Researcher: An aspartate sits among the nonpolar residues near the start of our target, a bacterial GAF domain-containing protein.

The target sequence is MFTAQDDLKLALRGLLDQEYDVTANSANFGSLLYHSLPDLNWVGFYWLQDNELVLGAFQGKPACVRIPLGRGVCGTAAATQEPQIVADVHAFPGHIACDADSRSELVLPVIVNNSLLGVLDLDSPIANRFDSQTVTLVSDLLSIWCAHQYANI

The starting minibinder, 71 residues long, is NEPPAAQLELVQTLHELIDAAYRRHLKFNGGSKSKRAIKKAAGLRAVLPHLKGRIPELKRAVVEDRRRRGQ

Predicted complex (target, then binder):
Amino acid sequence: MFTAQDDLKLALRGLLDQEYDVTANSANFGSLLYHSLPDLNWVGFYWLQDNELVLGAFQGKPACVRIPLGRGVCGTAAATQEPQIVADVHAFPGHIACDADSRSELVLPVIVNNSLLGVLDLDSPIANRFDSQTVTLVSDLLSIWCAHQYANI
Amino acid sequence: NEPPAAQLELVQTLHELIDAAYRRHLKFNGGSKSKRAIKKAAGLRAVLPHLKGRIPELKRAVVEDRRRRGQ
Repeated sequence: MFTAQDDLKLALRGLLDQEYDVTANSANFGSLLYHSLPDLNWVGFYWLQDNELVLGAFQGKPACVRIPLGRGVCGTAAATQEPQIVADVHAFPGHIACDADSRSELVLPVIVNNSLLGVLDLDSPIANRFDSQTVTLVSDLLSIWCAHQYANI
Repeated sequence: NEPPAAQLELVQTLHELIDAAYRRHLKFNGGSKSKRAIKKAAGLRAVLPHLKGRIPELKRAVVEDRRRRGQ
């Protein structure tokens, strides 16, 4: 059975085909997510450089450029190396809100060969935007992206 | 599973995005003899017939879903 999620995965593979530049591929992946999934106000990567996350390619309003490990949702995802699914950012005292319009957030660590490379961050202006089906879909897409981008590492 | 109307909207969006990427590639690279440029165009182009074929299937599913819901 072919689903619309399978169609999105196929579109991603086509978009990446014959390209291996990490900046280009992360930019187009973020753009595909931003325009394909409803109700997102920010999508982007942060790359681990030394002991902090540094802003990579993204869609949305200007963002924090550097995030220390362990700080905010992105820093927590990097420090724990576990997905972070925040149903309501307003219910999390001490969170760092780069965009006042954000209400929920999904952050996936980008891990290749047991090494943390960075995080993929998605924000929504709607609370509880990232249900289990959405988390699974984005995780699968990130796996496809990583397999293409880093096949020879 | 997503409702048929949501699936249709997604696939229509995917078709638009990939078609735009393909046409922009051709605008800048359509005359290139580079094997990389030719293969990139082919890879983008190959996705489009699949997405285009999905649209009528999903439109029928939307009509059937609306009939079941009495809409």

How do they meet?

Modeller: Every structure and binding effect here is a prediction, not an experimental finding. That aspartate, target D7, touches V11 and L14 on the binder's first helix and H50, L51 and R54 on its second. Further along, binder I18 and L44 cover target L15, while binder R36, K39 and K40 meet the target's loop from D17 to E19.

Researcher: What happens with L10V, H50Y, L51Y and R54G?

Modeller: The variant ranks far lower than the start and has no reliable pose. The edits remove R54's salt bridge and H50's hydrogen bond to target D7, and two tyrosines may crowd that spot. Valine also shortens a side chain resting on target A4 and S36.

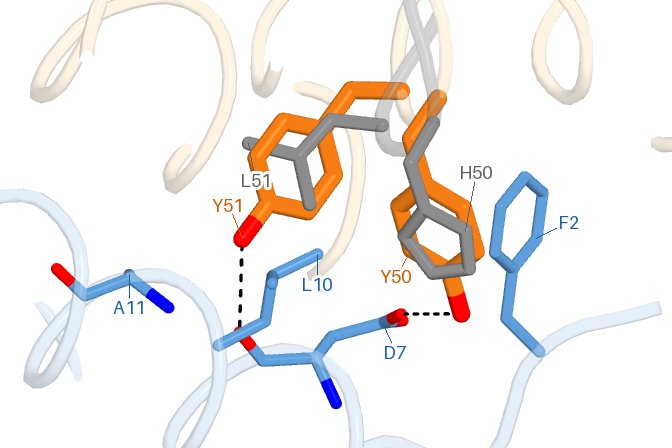
H50Y and L51Y are shown with old side chains gray, new ones orange, and target F2, D7, L10 and A11 blue. In every panel, a dashed line is a polar contact in that particular model; only those that persist from model to model count as bonds in the text.

Researcher: And L14N, A21L, K39Y and L44W?

Modeller: Predicted affinity decreases sharply, and the binder's placement becomes uncertain. Binder L14 lay against target D7 and L8, and L44 against target L15. Asparagine may be too polar and tryptophan too large, though neither edit is isolated.

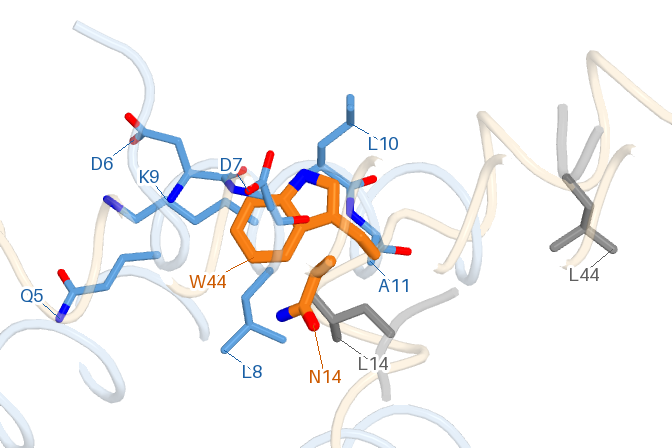
L14N and L44W are overlaid on the earlier pose, beside target Q5 through A11.

Researcher: How about E2M, L14R, R36Q and K39R?

Modeller: The calculation strongly disfavors them and settles on no pose. Arginine puts charge where leucine met target L8, and glutamine cannot keep R36's salt bridge to target E19. Either could contribute.

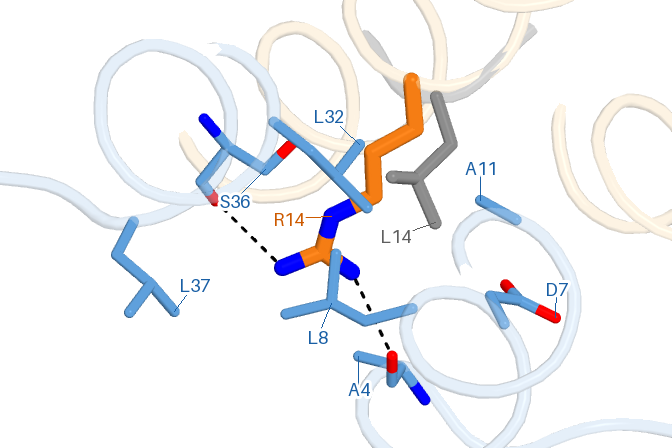
L14R appears among target D7, L8, A11 and L32.

Researcher: What do K35E, L44F, V47T and V63R do?

Modeller: The ranking is essentially unchanged, so the start stays. Binder positions 35 and 63 make no lasting target contact, and threonine skims target L10, A11 and G14 as valine did. F44 gives up leucine's packing on target L15 and only brushes G14.

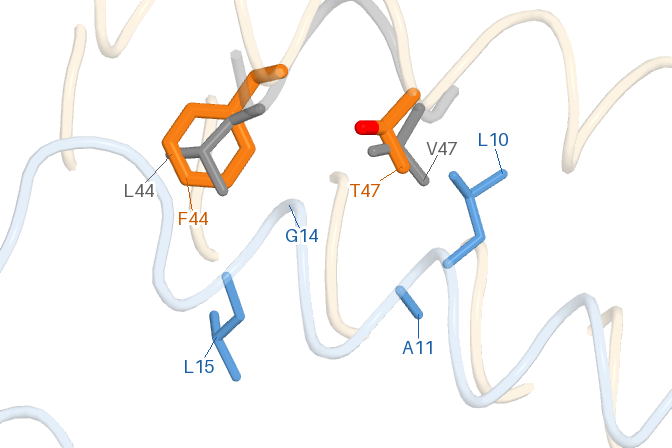
V47T and L44F face target L10, A11, G14 and L15.

Researcher: And N1I with V47K?

Modeller: Predicted affinity stays about level, and neither edit is kept. Binder position 1 still grazes target Q133. K47 rests against target L10 and G14, and binder K40 and L44 gain contacts with G14, so extra contacts need not lift the ranking.

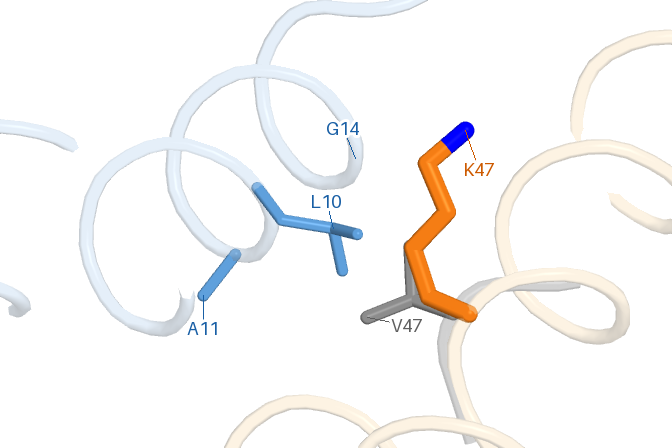
V47K is drawn with target L10, A11 and G14.

Researcher: What about E2F, I18V, K40E and V47P?

Modeller: This round ranks lower. Binder K40 donated hydrogen bonds to the backbone of target L15 and D17; glutamate loses them and puts negative charge near target E19. The shorter V18 keeps target A11 but loses L15. These costs, perhaps with proline straining the helix, seem to outweigh new packing by binder F2 and P47.

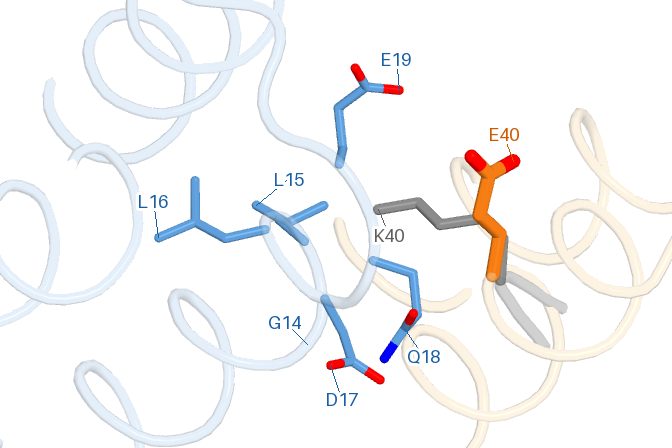
K40E lies beside target G14 through E19.

Researcher: How do L10Y, L44K, V47Y and L51V fare?

Modeller: They are expected to reduce affinity greatly, and no dependable complex emerges. The replaced leucines covered target A4, S36, L15 and D7. Changing size and charge along this face plausibly spoils the fit.

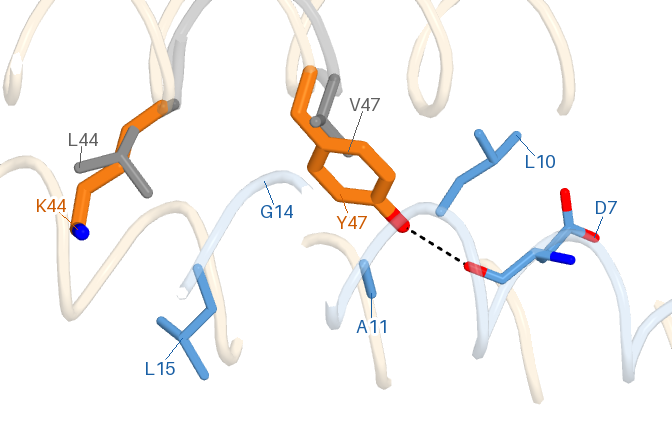
V47Y and L44K appear with target L10, A11, G14 and L15.

Researcher: And V11R, K39S, K40Y and H50Y?

Modeller: The modelled interface deteriorates severely, leaving no trustworthy pose. Binder V11 fitted against target A4 and D7, where arginine may be too long. Both lysines lining target Q18 also go, as does the histidine bonded to D7.

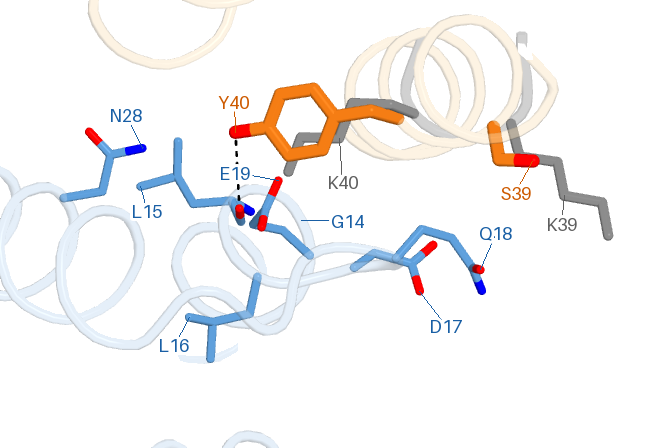
K40Y and K39S are shown near target L15, D17, Q18 and E19.

Researcher: What comes of E2M, K35E, G43R and R54H?

Modeller: Predicted affinity increases, and all four edits carry forward in the best design so far. Where glycine hardly reached the target, R43 extends from the second helix to lie against target R13 and form a salt bridge with D17. H54 trades arginine's salt bridge to target D7 for a hydrogen bond, still packing against target F2. Binder M2 and E35 make little or no contact, while N1 and K40 gain hydrogen bonds to target Q133 and G14, respectively. The new salt bridge is a plausible cause, but is not isolated.

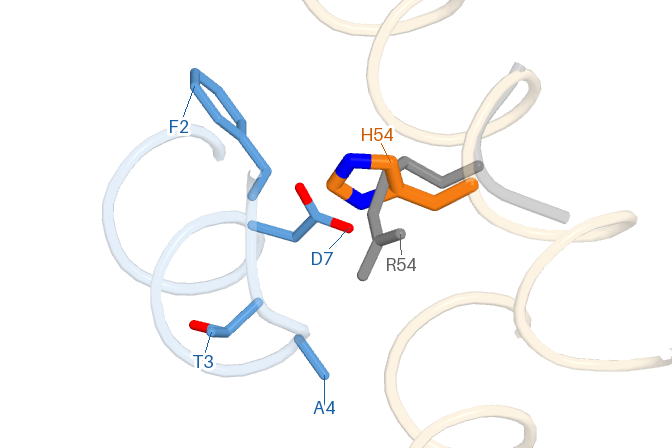
R54H sits beside target F2, T3, A4 and D7.

Researcher: From there, what about I18M and H54S?

Modeller: The pair is disfavored by the calculation. Methionine touches target A11 and L15 as isoleucine did. Serine keeps a hydrogen bond to target D7 but loses the ring's packing against F2 and D7, suggesting that the bond alone is not enough.

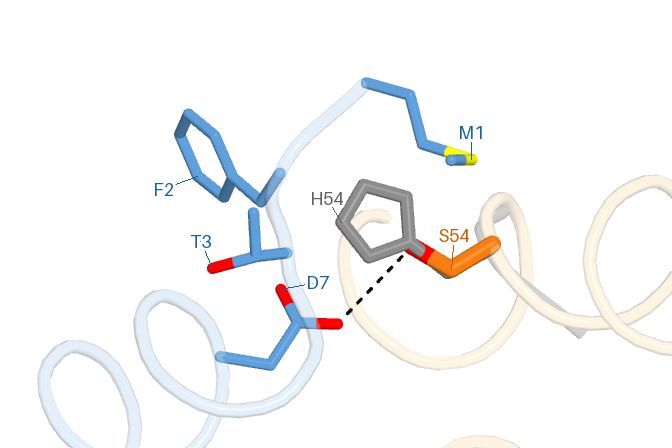
H54S is drawn with target M1, F2, T3 and D7.

Researcher: And L10P with R43M?

Modeller: That ranks far lower, with no credible placement. Proline may distort the first helix where it meets target A4 and S36, and neutral methionine cannot form arginine's salt bridge to target D17.

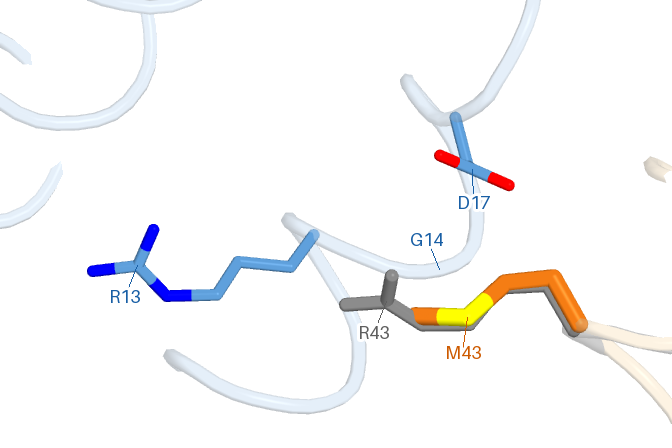
R43M faces target R13, G14 and D17.

Researcher: How about L10Q, V11I, K39H and L44E?

Modeller: Predicted affinity decreases steeply, and the pose is unresolved. Binder L10 rested on target A4 and S36, and L44 by now on target G14. Making both polar probably weakens that packing, although the other edits could contribute.

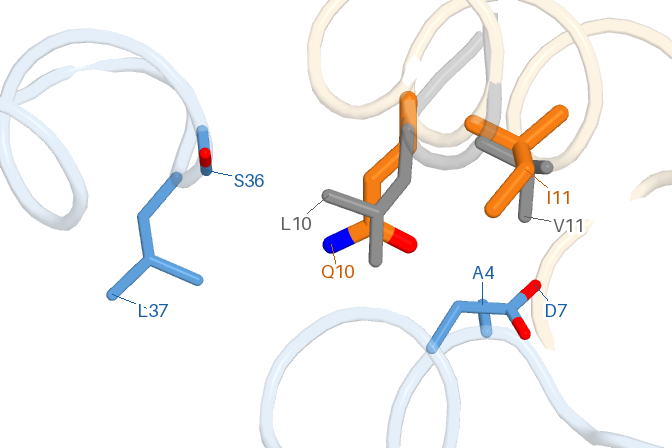
L10Q and V11I appear near target A4, D7, S36 and L37.

Researcher: What of L14P, A21G, K39Y and V47L?

Modeller: They are heavily disfavored, with no convincing complex in the calculation. Proline and glycine both tend to destabilize helices, and here both enter the binder's first helix, one replacing the leucine against target D7 and L8.

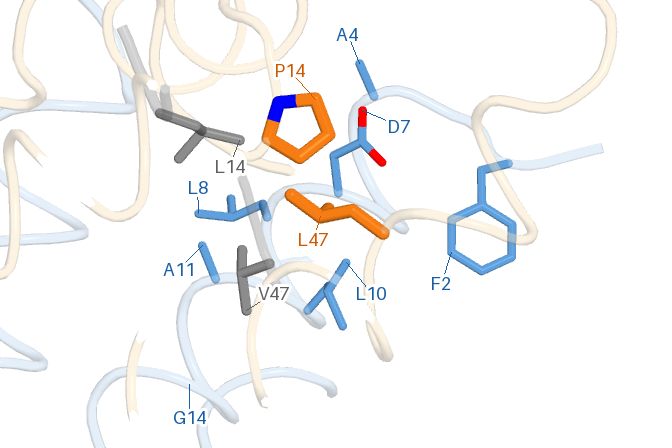
L14P and V47L are overlaid on the earlier pose, with target D7, L8, L10 and A11.

Researcher: And G31D with P49A?

Modeller: These are expected to enhance affinity, and both join the best design so far. Neither position holds a steady target contact before or after, and binder N1 loses its backbone hydrogen bond to target Q133, so these contacts do not explain the gain. Removing a proline may steady the second helix.

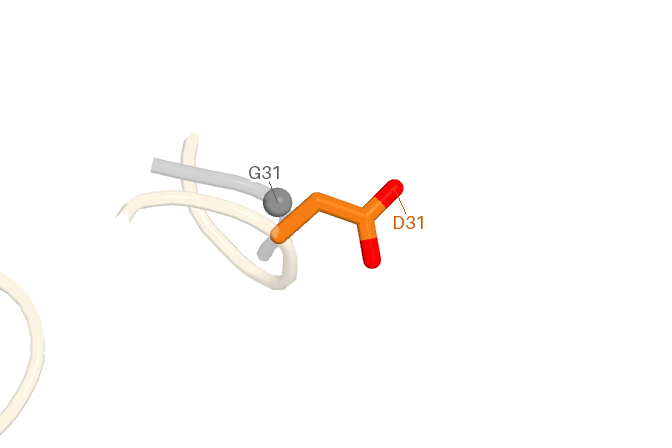
G31D is shown with no target residue close enough to draw.

Researcher: What happens with L10D, L44H, H54V and E57V?

Modeller: The modelled interface deteriorates greatly. Binder H54 had hydrogen bonds to target D7 and the backbone of F2, whereas valine makes no lasting contact. Binder D10 only grazes target A4, which binder Q7 and V11 also let go. H44 merely skims target G14 and L15, and position 57 stays off the interface.

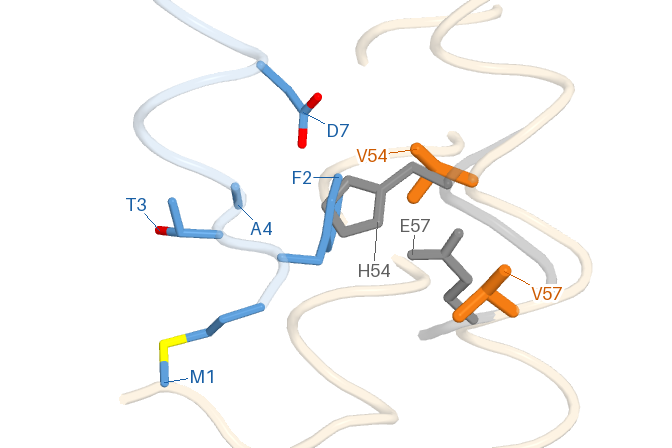
H54V and E57V are drawn with target F2, T3 and D7.

Researcher: And T13I, R43K, L44F and H54S?

Modeller: This round ranks far lower. I13 gains packing against target S36, but K43 touches target D17 without the salt bridge, F44 only brushes target G14 and L15, and S54 has no stable contact. Binder Q7 and V11 lose their packing too. Both variants with serine at 54 rank lower, though it never comes alone.

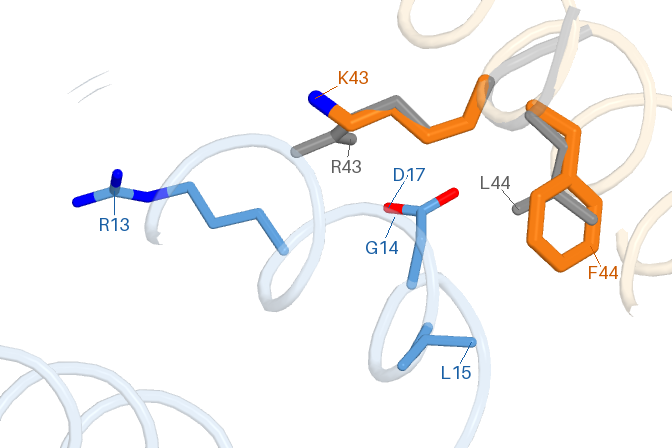
R43K and L44F lie near target R13, G14, L15 and D17.

Researcher: Which design is best overall?

Modeller: The one carrying E2M, G31D, K35E, G43R, P49A and R54H. It ranks far higher than the start, with a confidently predicted interface.

Its sequence is NMPPAAQLELVQTLHELIDAAYRRHLKFNGDSKSERAIKKAARLRAVLAHLKGHIPELKRAVVEDRRRRGQ

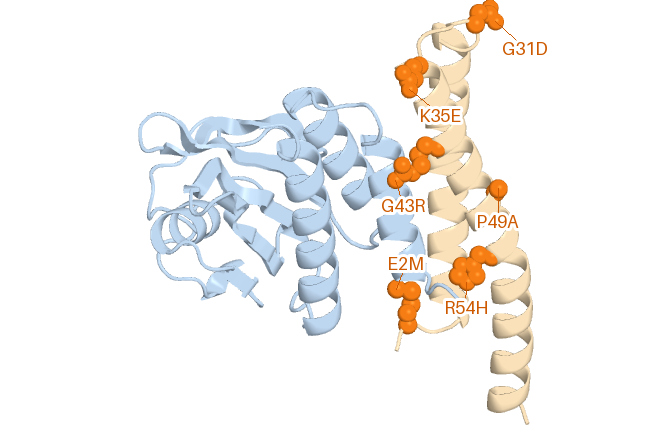
The whole final complex shows the target pale blue, the binder pale orange, and side chains changed from the start as orange spheres.

Researcher: What does this target want from a binder?

Modeller: The predictions favor an aliphatic face with polar anchors at either end, though combined edits leave individual roles inferred. Binder L10, V11, L14, L17 and I18 cover target A4, D7, L8, A11, L15, H35 and S36, while L44, V47 and L51 pack from the second helix.

At one end, the favored design has histidines at binder 50 and 54, which both hydrogen-bond to target D7 and pack against F2. At the other, it has long, positive side chains: R43 for target D17, R36 for E19, K39 against Q18, and K40 for the nearby target backbone.

Binder position 47 appears to tolerate threonine or lysine. The predictions disfavor variants with prolines or polar replacements at binder 10 and 14, an acid at 40, charge at 44, or a small side chain at 54.